Mutating a nanobody against a Rho-binding antiterminator

The target was the Rho-binding antiterminator from Thiomicrorhabdus, possibly a single domain of it: MPISCHLYDQLEIAAMHKRKLKLVFKDPNHPFHNRIVSVQDLQTRNSQEYALTENGETIALEGLDRLETVS

The starting binder was a nanobody of 126 residues: QVQLVESGGGLVQPGGSLRLSCAASGSAFSLLAMGWYRQAPGKQRELVAHINSDGSTNYADSVKGRFTISRDNAKNTVYLQMNSLKPEDTAVYYCNEVIYTGNGILGDAGGGYGSWGQGTQVTVSS

Residues are numbered sequentially along each chain, not by an antibody scheme. All structures and effects on binding described here were computed, and none was measured in a laboratory.

The site combined target strands, bearing Arg45, Tyr50 and Gly56 to Ala60, with loops bearing Pro31, Phe32 and Asn55. In the binder's third complementarity-determining region (CDR3), Glu97 formed a salt bridge with Arg45, Ile99 lay against Tyr50 and Thr58, and Tyr100 and Thr101 met the target around Ala60. In CDR2, Asn52 rested on the target's Gly56 and Asp54 on its Asn55. Each variant was made from the best design so far, called the reference, and compared with it. Mutated residues always belong to the binder.

The first variant changed Gly104 to Ala in CDR3, where the glycine had no steady contact with the target. It was predicted to bind less tightly than the reference. No reliable pose emerged, so contacts could not explain the loss. A methyl group may have restricted the loop without reaching anything useful.

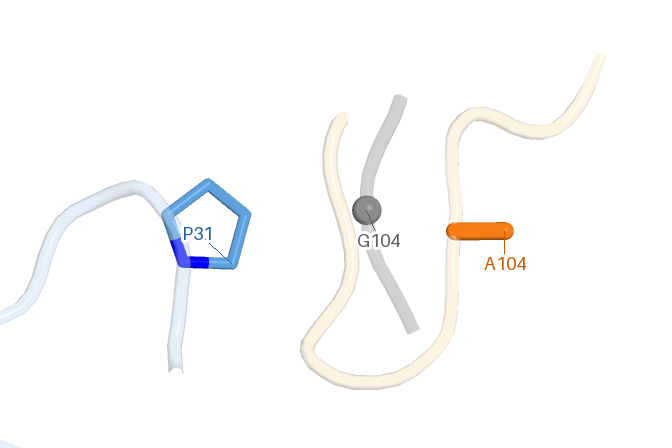
Gly104 to Ala near the target's Pro31, with the old side chain gray, the new one orange and target residues blue. Here and below, any dashes link polar atoms that lie close in one sampled model; the description keeps to bonds found in a majority of the models.

The next mutation was Tyr100 to Arg. The tyrosine lay against the target's Pro31, Phe32 and Glu57, and its backbone was hydrogen-bonded to those of Thr58 and Ala60. Predicted binding went down, and the binder could not be placed with confidence. Arginine might seem a good partner for Glu57, but a flexible, charged chain probably replaced the ring poorly beside proline and phenylalanine.

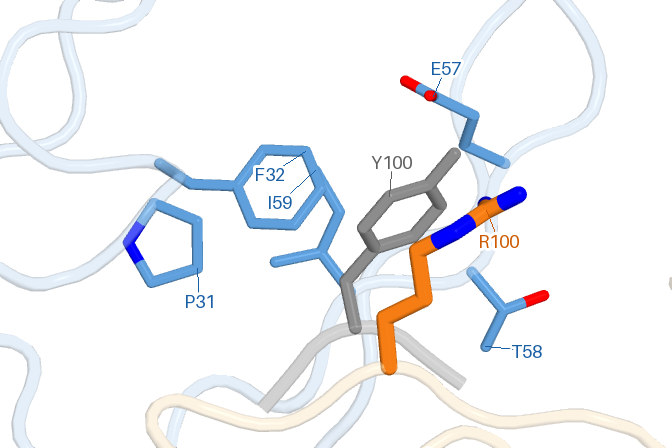
Tyr100 to Arg, with the target's Pro31, Phe32, Glu57, Thr58 and Ile59.

Thr101, which rested on the target's Ala60, was then changed to Ser. The predicted affinity of this variant came out ahead, and it became the reference. Serine only grazed His30, Pro31 and Ala60, so tighter packing did not account for the gain. It kept the hydroxyl while shedding a methyl branch, which perhaps let the loop settle more easily.

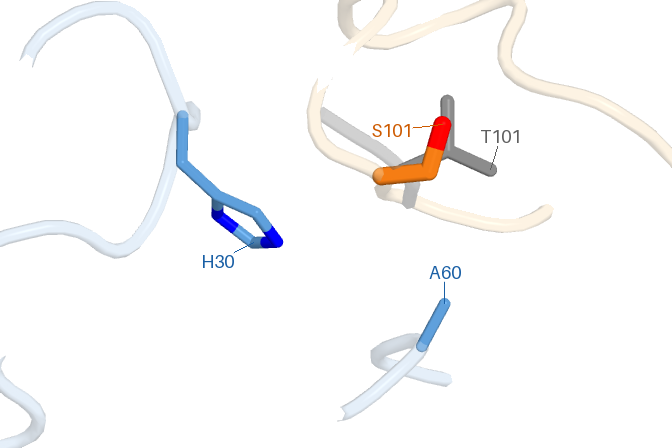
Thr101 to Ser, with the target's His30 and Ala60.

In CDR1, Leu32 made slight contact with the target's Arg45 and was changed to Phe. Computationally, this binder bound comparably to the reference, and leucine was retained. The ring brushed Arg45 and Gly56, and the binder's Ala33 gained a backbone hydrogen bond to Gly56. There was apparently room for the ring, but little for it to grip.

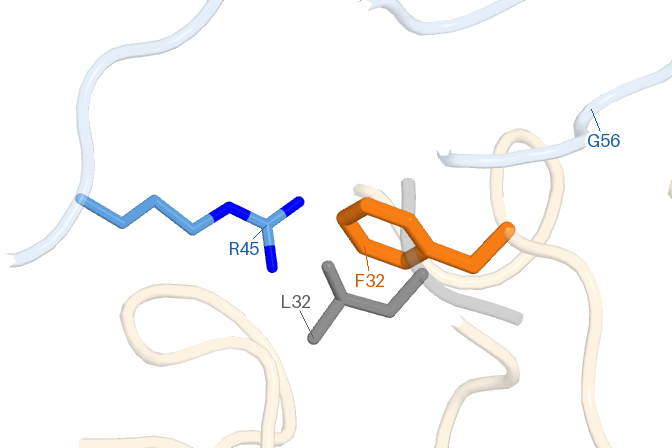
Leu32 to Phe, with the target's Arg45 and Gly56.

Another variant changed Gly110 to Val, at a point where CDR3 skimmed the target's Asn46 and Tyr50. It was predicted to bind less tightly than the reference and gave no dependable pose. Glycine allows close approach and backbone angles that branched valine disfavors, and either property may have mattered.

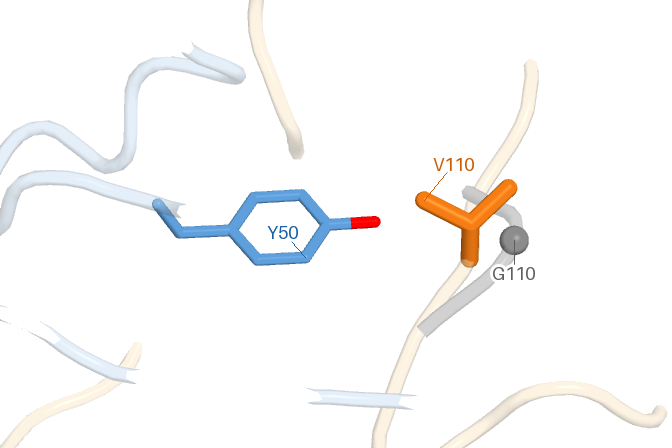
Gly110 to Val, with the target's Tyr50.

Gly104, which in the current reference lightly touched the target's Pro31, was next changed to Asp. Predicted binding fell sharply, and the pose became uncertain. A carboxylate is costly to strip of water, and a proline ring would have offered nothing in return.

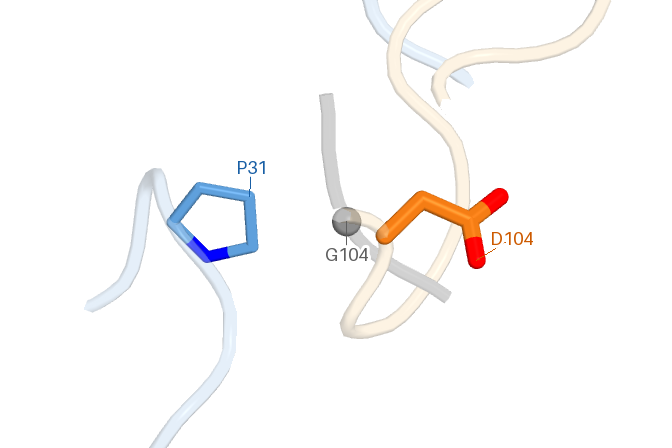
Gly104 to Asp, with the target's Pro31.

Leu31 in CDR1, in marginal contact with the target's Leu52, was changed to Phe. Set against the reference, the predicted affinity came out behind. With no trustworthy pose, the cause remained unclear. Enlarging a hydrophobic residue near a hydrophobic partner was evidently not enough.

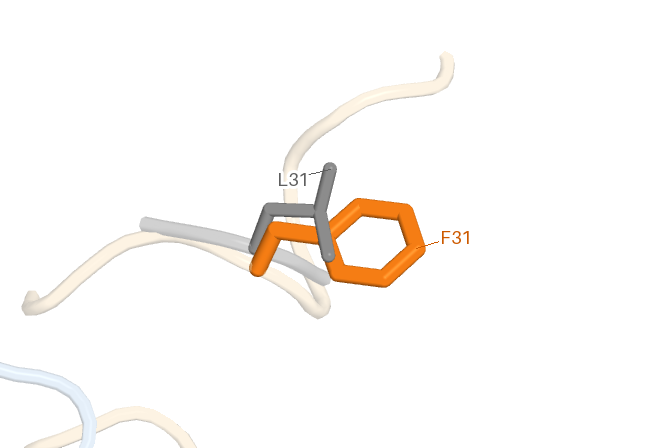
Leu31 to Phe, with no target residue close enough to be drawn.

Two mutations were then made together, Gly102 to Ala and Gly104 to Met. The first glycine had grazed the target's Asp27 and His30, and the second its Pro31. In the computation, this binder compared favorably with the reference and replaced it. Ala102 now packed against Asp27 and His30, and Met104 against Pro31. Methionine is long, flexible and nonpolar, so it plausibly reached a surface that alanine could not and that aspartate did not suit. This variant alone could not divide the credit between its mutations.

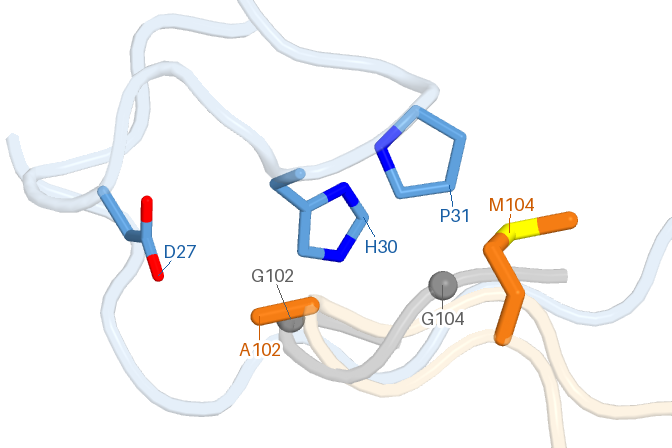
Gly102 to Ala and Gly104 to Met, with the target's Asp27, His30 and Pro31.

The following variant combined Asn52 to Ser with Met104 to Ser, altering residues that lay against the target's Gly56 and Pro31, respectively. It was predicted to bind far less tightly than the reference. Ser52 only brushed Asn55, Ser104 had no steady contact, and the binder's Asp54 lost its packing on Asn55. New hydrogen bonds joined the binder's Ala33 to Gly56 and its Ser53 to Asn55. These apparently did not repay the lost packing, although neither mutation could be blamed alone.

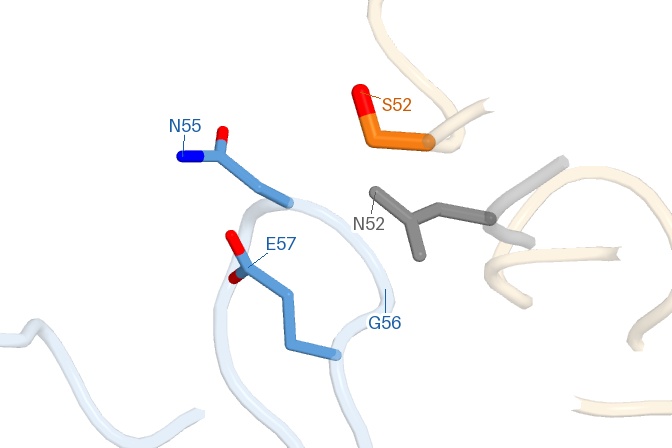
Asn52 to Ser, with the target's Asn55, Gly56 and Glu57.

Ser56 in CDR2, which just reached the target's Asn55, was changed to Tyr. Predicted binding dropped steeply, and no convincing pose was found. The large ring may have crowded the target's loop, though there were no contacts to confirm this.

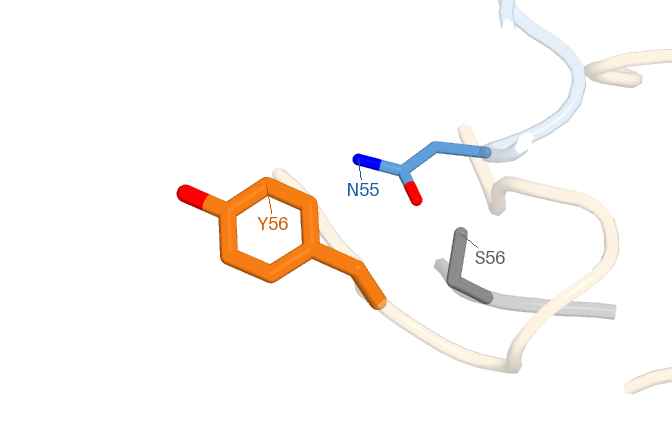
Ser56 to Tyr, with the target's Asn55.

Nearby, Asp54 rested on the same target residue, Asn55, and was changed to Gly. The predicted affinity came out ahead of the reference, and the mutation was carried forward. Glycine itself hardly touched Asn55, but its neighbors rearranged. The binder's Asn52 moved its packing from Gly56 to Asn55, while Ala33 gained a backbone hydrogen bond to Gly56 and packed against Glu57. That bond had appeared before without any benefit, so it was unlikely to be the whole explanation. Glycine may have eased the CDR2 turn, or removed a negative charge unwelcome near the target's Glu54 and Glu57.

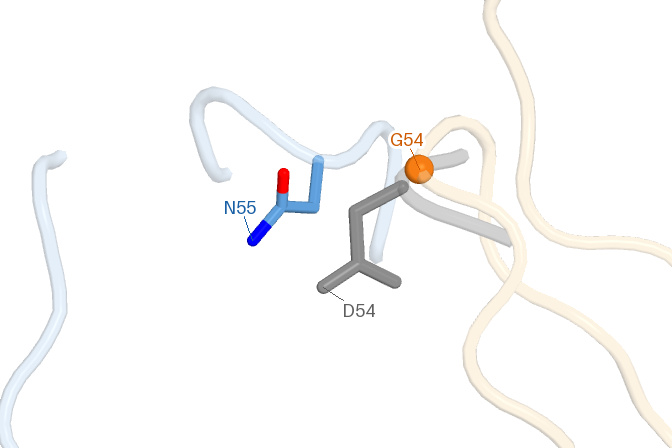
Asp54 to Gly, with the target's Asn55 and the old binder laid onto the new pose.

Tyr100, still against the target's Pro31, Phe32 and Glu57 and bonded to the backbone of Thr58 and Ala60, was changed to Asp. Computationally, this binder bound much less favorably than the reference, and it had no reliable pose. Aspartate probably left the ring's space unfilled while bringing a like charge toward Glu57.

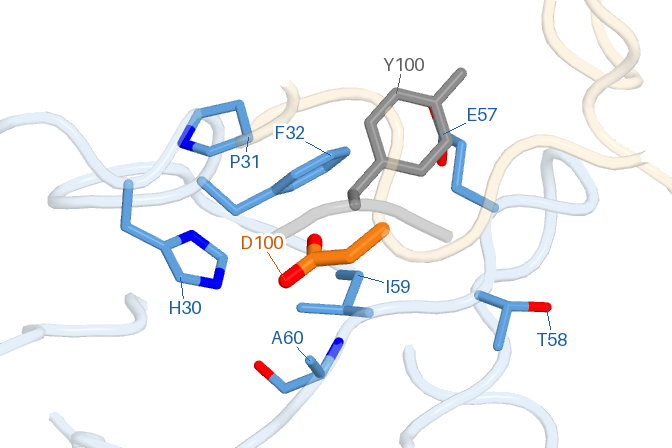
Tyr100 to Asp, laid onto the earlier design's pose, with the target's His30, Pro31, Phe32 and Glu57 to Ala60.

Ser101 to Gly was then paired with Met104 to Asn. The serine had lightly touched the target's His30, Pro31 and Ala60, and the methionine had covered Pro31. The variant was predicted to bind far less tightly than the reference. Gly101 kept the same light contacts, whereas Asn104 made no steady one. Lost packing on Pro31 was a plausible cause, but a loop loosened by glycine could also have contributed.

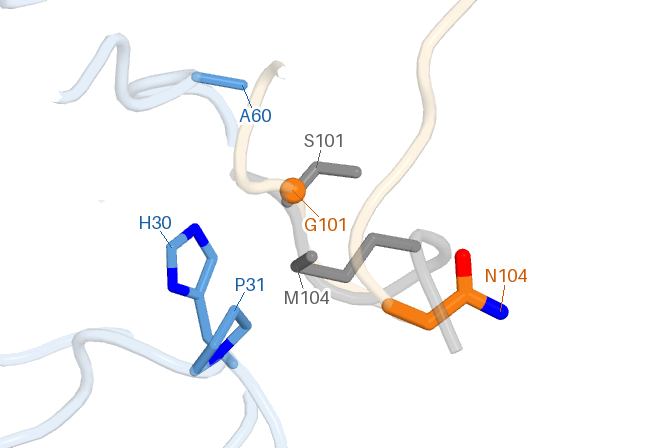
Ser101 to Gly and Met104 to Asn, with the target's His30, Pro31 and Ala60.

Leu32, by now grazing the target's Leu52 and Gly56, was changed to Tyr. Predicted binding went down by a large margin. The pose shifted, with tyrosine hydrogen-bonded to Asp27 and packed against Asp27 and His30. Meanwhile the binder's Glu97 lost its salt bridge to Arg45, and Ala33 its packing on Glu57. Phenylalanine had been tolerated in an earlier reference, so the added hydroxyl may have favored a poorer arrangement. A residue can gain contacts while the interface as a whole loses.

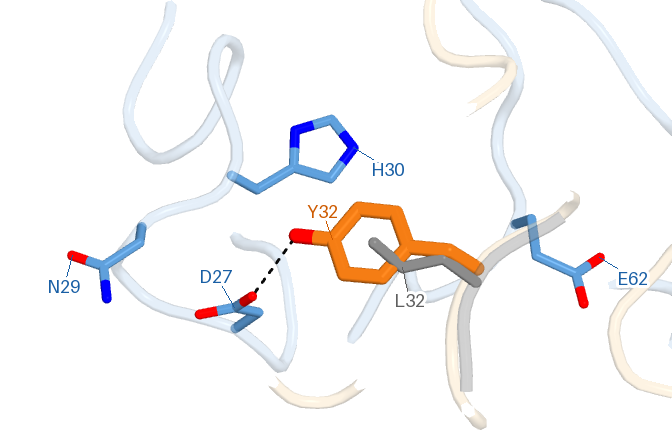
Leu32 to Tyr, with the target's Asp27, Asn29, His30 and Glu62 and the old binder laid onto the new pose.

Another variant joined Leu32 to Trp with Ile99 to Val. The leucine had skimmed the target's Leu52 and Gly56, and the isoleucine had lain on Tyr50 and Thr58. The predicted affinity came out far behind the reference. Trp32 only brushed Arg45 and Gly56, and Val99 kept both partners, but the binder's Ala33 and Asn52 lost their packing on Glu57 and Asn55. The bulky indole may have displaced these neighbors, or the shorter valine may have fitted less snugly; the two effects could not be separated.

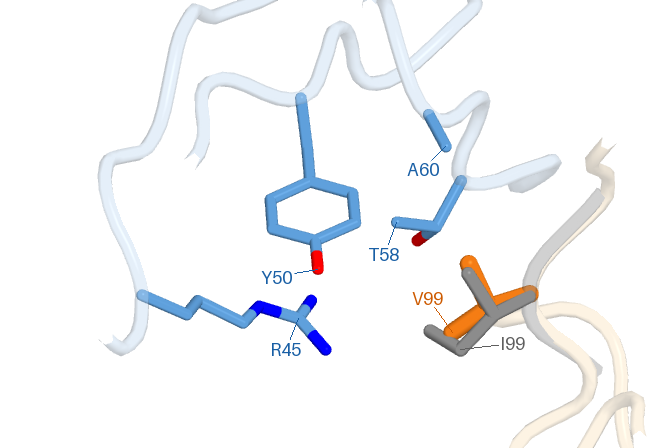
Ile99 to Val, with the target's Arg45, Tyr50, Thr58 and Ala60.

Met104, lying against the target's Pro31, was returned to Gly with Ala102 left in place. In the computation, this binder compared unfavorably with the reference. Glycine made no steady contact. This single mutation showed that methionine contributed in its own right, most likely by covering the proline ring.

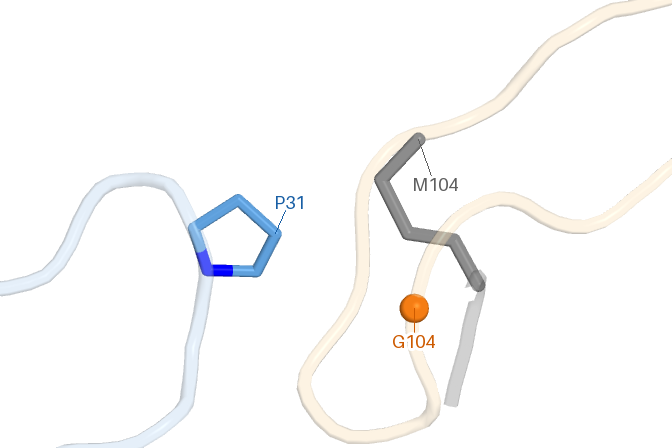
Met104 to Gly, with the target's Pro31.

Tyr100 was also changed to Glu, replacing the ring that met the target's Pro31, Phe32 and Glu57 beside the backbone bonds to Thr58 and Ala60. The variant was predicted to bind far less tightly than the reference and could not be positioned confidently. All three charged replacements had thus lost ground, suggesting a need for the ring, with repulsion from Glu57 a possible further penalty for the acids.

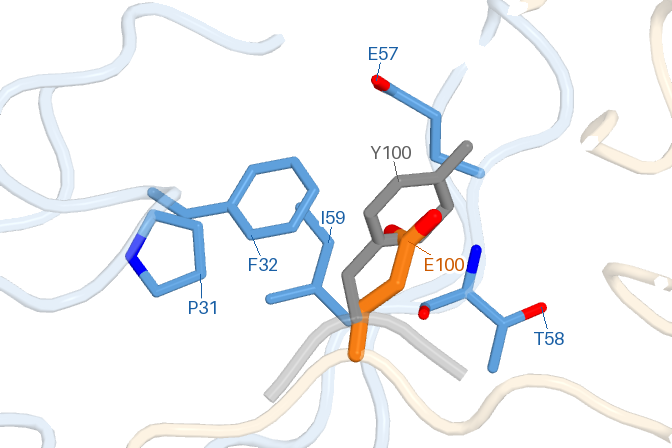
Tyr100 to Glu, with the target's Pro31, Phe32, Glu57, Thr58 and Ile59.

The best design overall carried Asp54 to Gly, Thr101 to Ser, Gly102 to Ala and Gly104 to Met: QVQLVESGGGLVQPGGSLRLSCAASGSAFSLLAMGWYRQAPGKQRELVAHINSGGSTNYADSVKGRFTISRDNAKNTVYLQMNSLKPEDTAVYYCNEVIYSANMILGDAGGGYGSWGQGTQVTVSS

It was predicted to bind far better than the starting nanobody, although its modelled interface was only moderately confident.

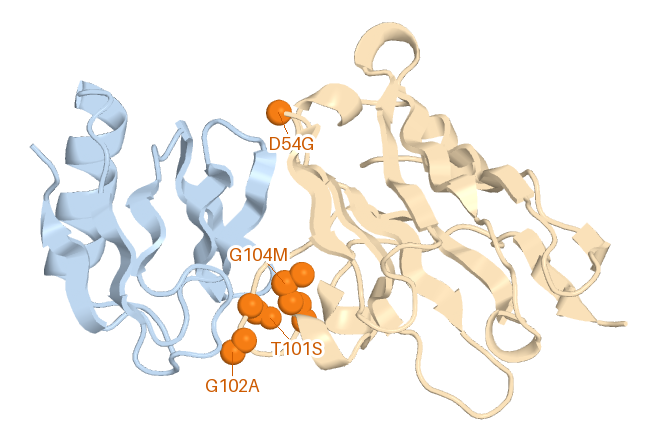
The whole final complex, with the target pale blue, the binder pale orange and the side chains that differ from the start as orange spheres.

The predictions favored an interface carried largely by CDR3. The binder's Tyr100 supplied an aromatic ring for the target's Pro31, Phe32 and Glu57, and backbone bonds to Thr58 and Ala60. Beside it, hydrophobic Ile99 covered Tyr50 and Thr58, and acidic Glu97 paired with Arg45, though neither was tested alone. Small residues suited binder positions 101 and 102, with Ala102 against Asp27, while position 104 did best with a long nonpolar chain on Pro31. Along the target's Asn55 to Glu57, the favored design had glycine at binder position 54 and hydrogen bonds from Ala33 to Gly56, Asn52 to Glu57 and Ser53 to Asn55.

The predictions argued against charge at binder position 100, short or polar side chains at 104, and added bulk at 31, 56 and 110. At position 32 they accepted leucine or phenylalanine, but disfavored tyrosine and, less certainly, tryptophan.